Researcher: The target is a low-complexity protein from Cyanophyceae, or possibly one domain of it: MNGDMLLELYAKGERDFSFANLRGVNLSEVNLCGAIFTRADLVGANLTRTNLWGAKLNETDLTGATLWRANLVGATLHRAILNGAILIRANISQVDLQEAFLMRTDLRLADLTGANLTGANLTGSDLRYANLRLADMTGANLQLADFTGASLAETNLLQTNLIGESSQRRH

The starting binder is a nanobody: QLQLVESGGGLVQAGGSMRLSCAASGTISNLAVGWHRQAPGKQRELVAKIVGGFTGYDDSVKGRFTISRDNTKNTVYLQMNSLKVEDTAVYYCAARPPASIDYNYWGQGTQVTVSS

Predicted starting complex, target first:
């Protein structure tokens, strides 16, 4: 389906876009609050500044998607694939990212306050200047992740694979 | 009150094909329609849906199942090809208006059994 069809259905009250093929779709700057994209294909989609408040993105493929300044507050992304995605300045506070794949994801300046990142794979991710206060990263894979300038107050890092003490010096 | 009646189920050999039909007692063109299945001991799962011109498929059936709708007959079909033993389930047709998350109209189900 294309973006115009999706927006037409959304305007008519449809919220369930599970399984949709939305590869490379442009949905920038639109309101998709409460939309359900469970197991949808959003590979390479443009979601710049998109309102995804409370969206359900479980097991969604967002590989290489652009989510610059997107609003994902309260969204669920359990086991979502965000490898190589761009989430610079995204609001992902209180988001459920449990077991998500975030390899080489650009999270610079993102708001991850209170996010659930338990069991997530953040290998090689860029978290510079991100807000991780109160985030739960229990069991996350943080190998090669860059936390320079990140806020880590009250962040749960138990059972992580951080290299040395570098992440803790960045509080 | 919209009623949905499934037909076309039965016994089929693995690798075979089967077509399910879901006949509606009224207009379905403005409804979301889904095929759900429930295997023994498992939770019911949505496997295919049609909403307007949009079709969606679970990964377990993608490329093998095709949902279609004939609005003049108020009927939704599920063409199932390359059937596997794990496709064995009771298949339910369900419908909902776009404003509802919950499916409000359910058929009684039709059994599909795939033998090896």
């Amino acid at each position: 389906m294309n973006g115009d069809m999706l927006l037409e259905l959304y305007a008519k009250g449809e919220r369930d876009f599970s399984f949709a093929n939305l590869r490379g779709v442009n949905l920038s700057e639109v309101n998709l609050c409460g939309a359900i994209f469970t197991r949808a294909d959003l590979v390479g989609a443009n979601l710049t500044r998109t309102n995804l408040w409370g969206a359900k993105l479980n097991e969604t493929d967002l590989t290489g998607a652009t989510l610059w300044r997107a609003n994902l507050v309260g969204a669920t992304l359990h086991r979502a694939i965000l490898n190589g995605a761009i989430l610079i300045r995204a609001n992902i506070s209180q988001v459920d990212l449990q077991e998500a794949f975030l390899m080489r994801t650009d999270l610079r300046l993102a708001d991850l306050t209170g996010a659930n990142l338990t069991g997530a794979n953040l290998t090689g991710s860029d978290l510079r200047y991100a807000n991780l206060r109160l985030a739960d990263m229990t069991g996350a894979n943080l190998q090669l992740a860059d936390f320079t300038g990140a806020s880590l107050a009250e962040t749960n890092l138990l059972q992580t694979n951080l290299i040395g003490e570098s992440s803790q010096r960045r509080h | 009150q919209l009623q949905l009646v499934e037909s076309g189920g039965g016994l089929v050999q693995a690798g075979g094909s089967m077509r399910l039909s879901c006949a509606a007692s009224g207009t379905i063109s403005n409804l979301a329609v889904g095929w759900h299945r429930q295997a023994p001991g498992k939770q019911r799962e949505l496997v295919a849906k049609i909403v307007g011109g949009f079709t969606g498929y679970d990964d377990s059936v993608k490329g093998r199942f095709t949902i279609s709708r004939d609005n003049t007959k108020n009927t939704v079909y599920l063409q199932m090809n390359s059937l596997k033993v794990e496709d064995t389930a009771v298949y339910y047709c369900a419908a909902r208006p776009p404003a509802s998350i919950d499916y409000n109209y359910w058929g009684q189900g039709t059994q599909v059994t795939v033998s090896s």

Where does it sit?

Modeller: On a site combining the target's helical Met5, Leu9 and Lys12 with loop residues Met1, Gly13 through Ala20, Ile36 and Arg39. Numbering is sequential along each chain and follows no antibody scheme. All structures and outcomes here are computed, not measured, and real binding may differ. Each mutant builds on the template, the best design so far.

Researcher: Should I prioritize the binder swap F54D?

Modeller: No, predicted binding falls. Phe54 in CDR2 rests against the target's Met1, Phe17 and Ala20. Aspartate probably puts an unpaired charge in that greasy patch, and the mutant has no reliable placement.

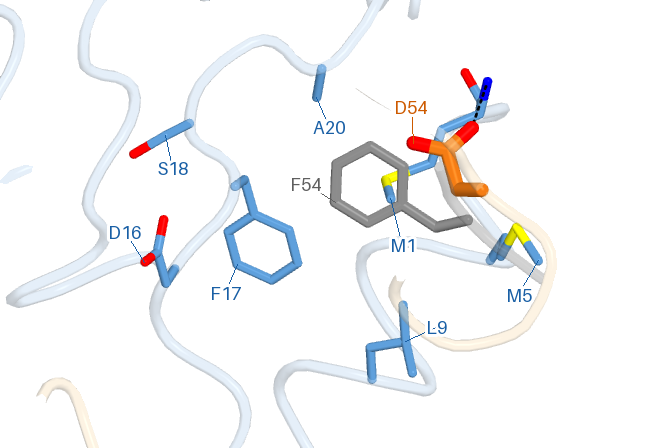
F54D near target Met1, Leu9, Phe17 and Ala20, with the old side chain gray, the new one orange and target residues blue. Here and below, any dashes link polar atoms that lie close in one sampled model; only those that persist from model to model count as bonds in the text.

Researcher: Is binding gained or reduced with K49I?

Modeller: Reduced, in the prediction. Lys49 in CDR2 forms a salt bridge with target Asp16 and hydrogen bonds to the backbone of Asp16 and Ser18. Isoleucine's side chain can do neither, which may be why no convincing complex emerges.

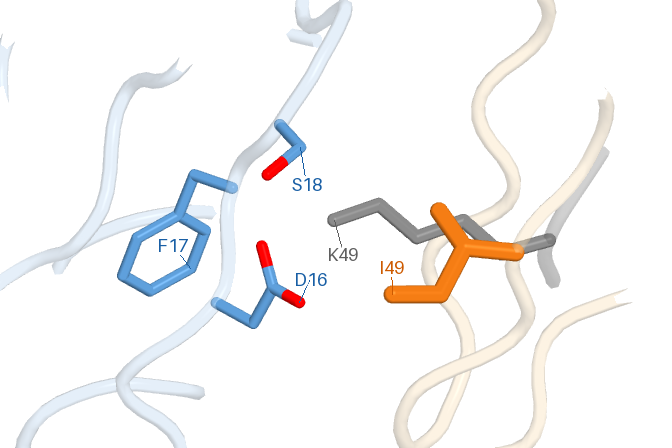
K49I beside target Asp16, Phe17 and Ser18.

Researcher: Tighter or looser after V51W with Y57F?

Modeller: Looser, as modelled. In CDR2, Val51 grazes target Leu9 and Glu14, while Tyr57 brushes target Phe19. The mutant's position is uncertain. Tryptophan may be too bulky, but the two swaps cannot be judged separately.

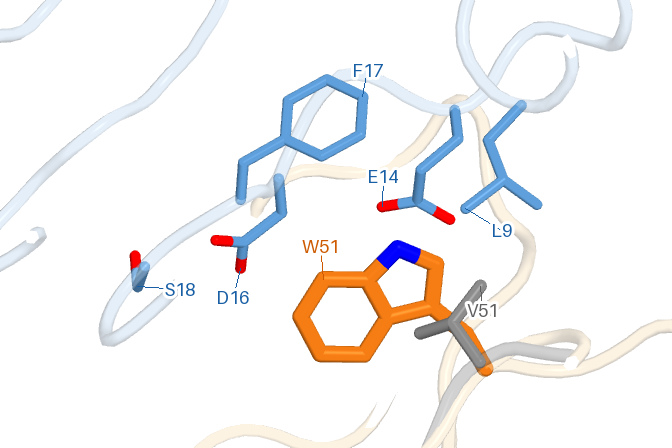
V51W near target Leu9, Glu14 and Asp16 through Ser18.

Researcher: Does G52E with G56A weaken or strengthen the grip?

Modeller: It strengthens the predicted grip, and both CDR2 swaps enter the template. Gly52 has no consistent partner, whereas Glu52 lies against target Leu9 and forms a salt bridge with Lys12, despite the target's like-charged Glu8 nearby. Ala56 settles onto target Phe19, which glycine only skims. Either gain could outweigh the lost packing between binder Lys49 and target Ser18.

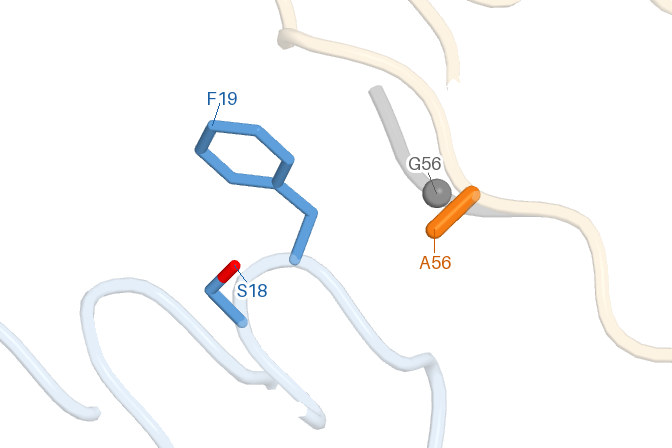
G56A beside target Ser18 and Phe19.

Researcher: Is K49Y worth prioritizing?

Modeller: No, binding is expected to fall. Tyrosine keeps both backbone hydrogen bonds and leans on target Phe17, Ser18 and Phe19, but gives up the Asp16 salt bridge. Binder Phe54 also loses contact with Phe17. Added packing seems a poor substitute for the positive charge.

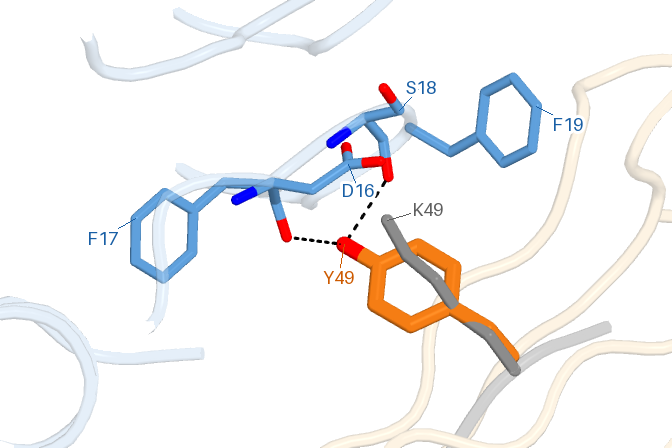
K49Y beside target Asp16, Phe17, Ser18 and Phe19.

Researcher: Is binding gained or reduced with V51I and A56G?

Modeller: Greatly reduced, by prediction, with no dependable binding arrangement. Restoring glycine removes the methyl group lying on target Phe19, and isoleucine adds bulk near target Leu9 and Glu14. The starting binder docks with Gly56, so crowding at 51 may contribute, though neither swap is isolated.

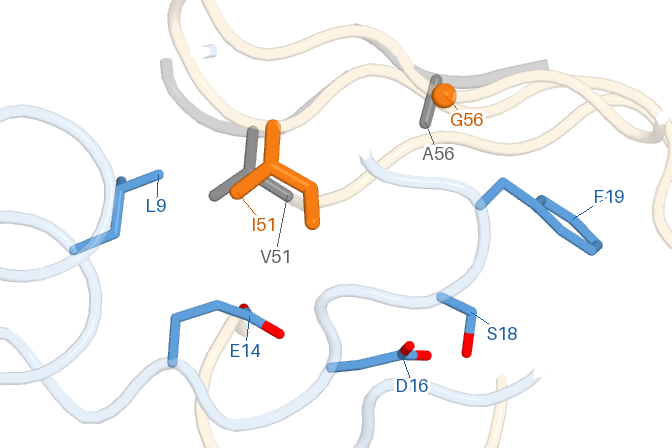
V51I and A56G near target Leu9, Glu14, Asp16, Ser18 and Phe19.

Researcher: Tighter or looser after P98L?

Modeller: Tighter, as computed, so Leu98 joins the template. This CDR3 position touches target Glu14 before and after, so the contacts don't explain the gain. Leucine may fit the surface better or let the loop relax.

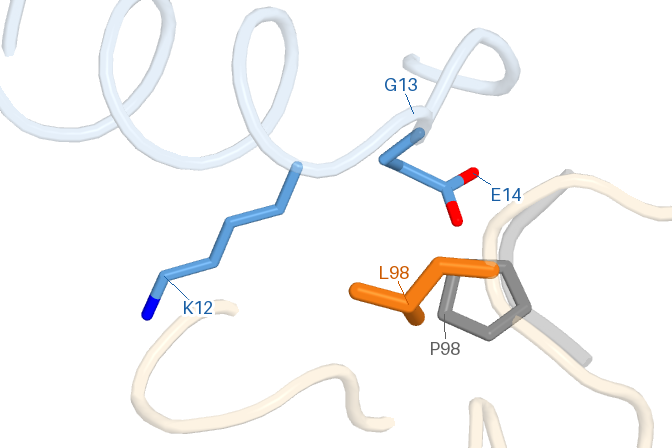
P98L beside target Lys12, Gly13 and Glu14.

Researcher: Does K49R weaken or strengthen the grip?

Modeller: Neither; the predicted grip is essentially unchanged, and the template keeps lysine. Arginine preserves the salt bridge and both backbone hydrogen bonds, suggesting that either positive side chain serves. It adds packing against target Asp16, while binder Glu52 comes close to the target's negative Glu8.

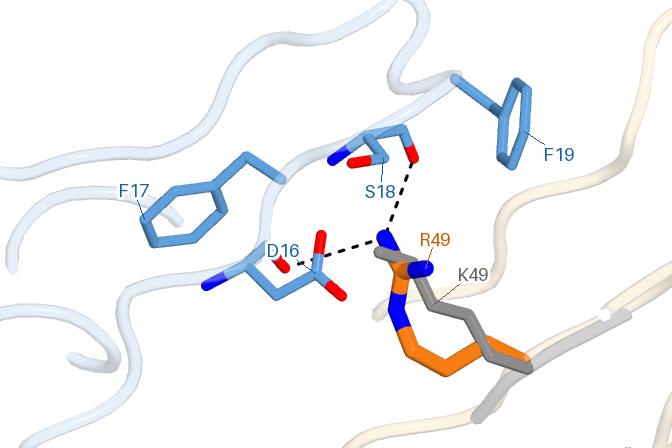
K49R beside target Asp16, Phe17, Ser18 and Phe19.

Researcher: Should F54I be a priority to make?

Modeller: No, predicted binding falls sharply. The template's Phe54 nestles among target Met1, Leu9, Phe17 and Ala20, and with isoleucine the binder cannot be placed with confidence. Being hydrophobic is apparently not enough; the ring's reach and flat shape probably matter.

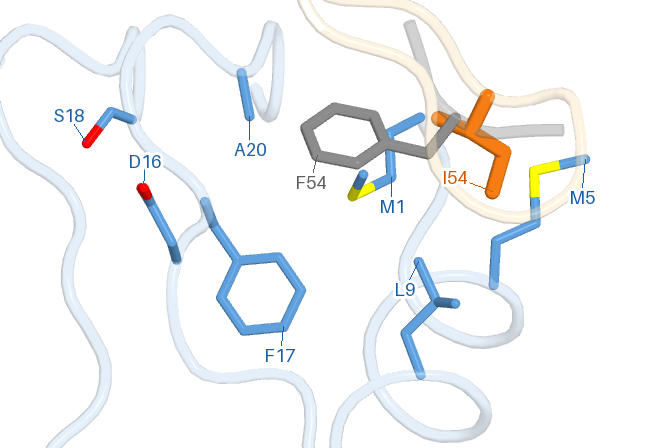
F54I near target Met1, Leu9, Phe17 and Ala20.

Researcher: Is binding gained or reduced with A99T and S100D?

Modeller: Gained, in the prediction, and both CDR3 swaps are carried forward. Ala99 grazes target Gly13, and Thr99 only brushes Gly13 and Lys12. Position 100 has no lasting target contact either way. These contacts neither explain the improvement nor show which swap supplies it.

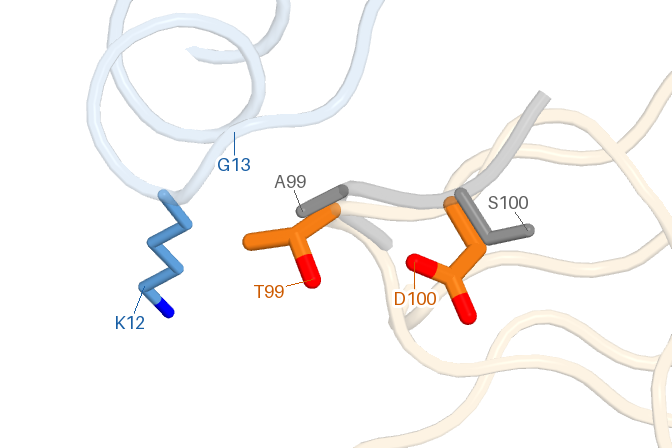
A99T and S100D with target Lys12 and Gly13.

Researcher: Tighter or looser after N30D with E52L?

Modeller: Looser, as modelled. Position 30 in CDR1 has no steady partner before or after. Leu52 still lies against target Leu9 and Lys12 but cannot form the salt bridge. That loss plausibly outweighs new contacts from binder Ile101 to target Arg15 and Ile36, although N30D may share the blame.

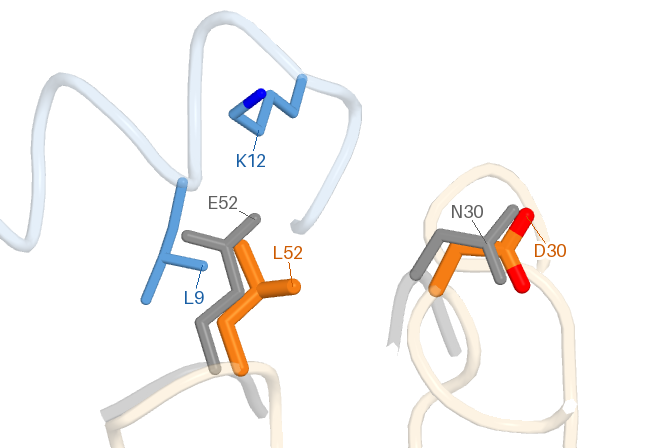
E52L and N30D with target Leu9 and Lys12.

Researcher: Does A32R weaken or strengthen the grip?

Modeller: It greatly weakens the predicted grip. Ala32 in CDR1 lightly touches target Glu14, and the arginine mutant finds no trustworthy fit. Although the charges are complementary, there may be no room for so long a side chain.

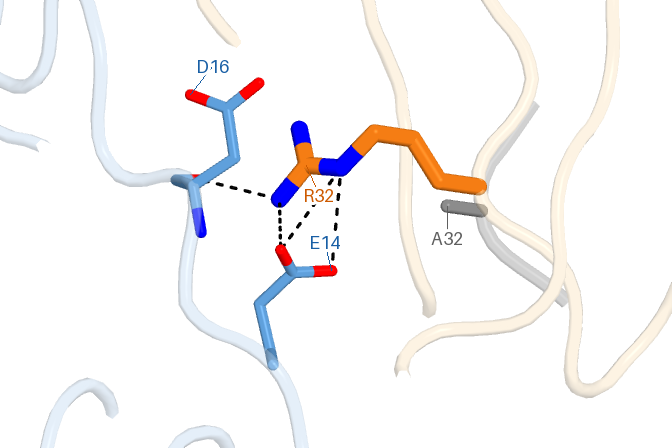
A32R near target Glu14 and Asp16.

Researcher: Should I prioritize F54Y?

Modeller: No, expected binding drops. Tyrosine keeps target Met1 and Ala20 and picks up Met5, but loses Leu9 and Phe17. Elsewhere, binder Leu46 gains contact with target Phe19, while binder Leu98 loses target Glu14. The polar hydroxyl probably shifts the ring out of its hydrophobic seat.

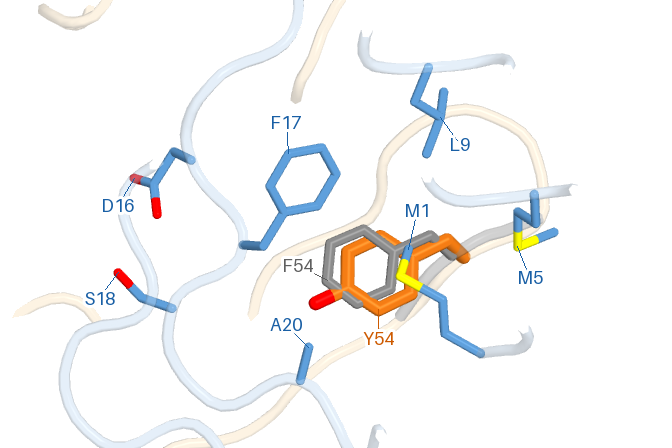
F54Y near target Met1, Met5, Leu9, Phe17 and Ala20.

Researcher: Is binding gained or reduced with Y57N?

Modeller: Neither; predicted binding is about the same, so the template retains Tyr57. Both side chains only skim target Phe19, suggesting that the ring contributes little here.

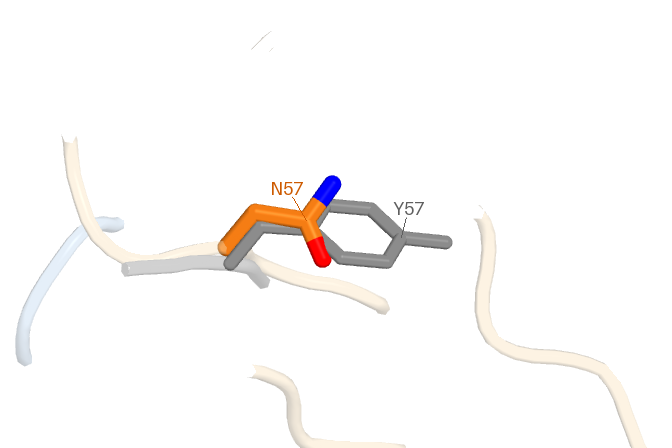
Y57N, with no target residue close enough to be drawn.

Researcher: Tighter or looser with K49R and F54Y together?

Modeller: Looser, as computed. Arg49 keeps the salt bridge to target Asp16 and the hydrogen bond to Ser18's backbone, but loses the one to Asp16's backbone. Tyr54 again trades target Leu9 and Phe17 for Met5. Given the single swaps, tyrosine is the likelier cause.

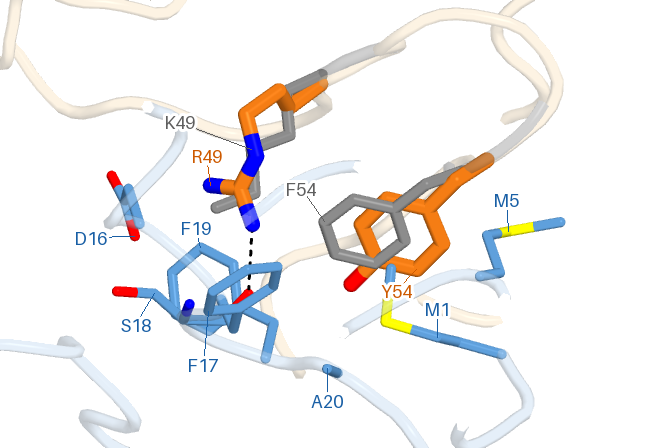
F54Y and K49R near target Met1, Met5 and Asp16 through Ala20.

Researcher: Which design comes out best overall?

Modeller: The template carrying G52E, G56A, P98L, A99T and S100D. Its predicted binding is far better than the starting binder's, and its interface is modelled with confidence: QLQLVESGGGLVQAGGSMRLSCAASGTISNLAVGWHRQAPGKQRELVAKIVEGFTAYDDSVKGRFTISRDNTKNTVYLQMNSLKVEDTAVYYCAARPLTDIDYNYWGQGTQVTVSS

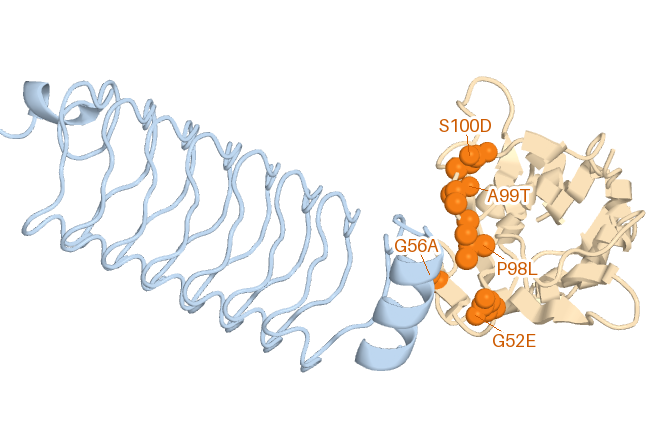
The final complex, with the target pale blue, the binder pale orange and side chains that differ from the start as orange spheres.

Researcher: What does this target want from a binder?

Modeller: The predictions favor an interface carried mainly by CDR2. They prefer phenylalanine at 54 against target Met1, Leu9, Phe17 and Ala20, and a positive hydrogen-bond donor at 49, lysine or arginine, for target Asp16 and the nearby backbone. Around these, the best design has valine at 51 on target Leu9, glutamate at 52 paired with target Lys12, and alanine at 56 on target Phe19.

Binder Asp58 and Arg96 add salt bridges to target Arg39 and Glu14 respectively, though no swap tests them. Leucine is favored at 98, where it ends up against target Lys12 and Glu14. Binder Thr99 and Asp100 are supported only as a pair, and position 57 tolerates asparagine.

The predictions argue against removing the charge at 49, replacing Phe54 even with similar side chains, or putting arginine at 32. Less certainly, since those swaps come paired with others, they also disfavor enlarging Val51 or giving up the acid at 52.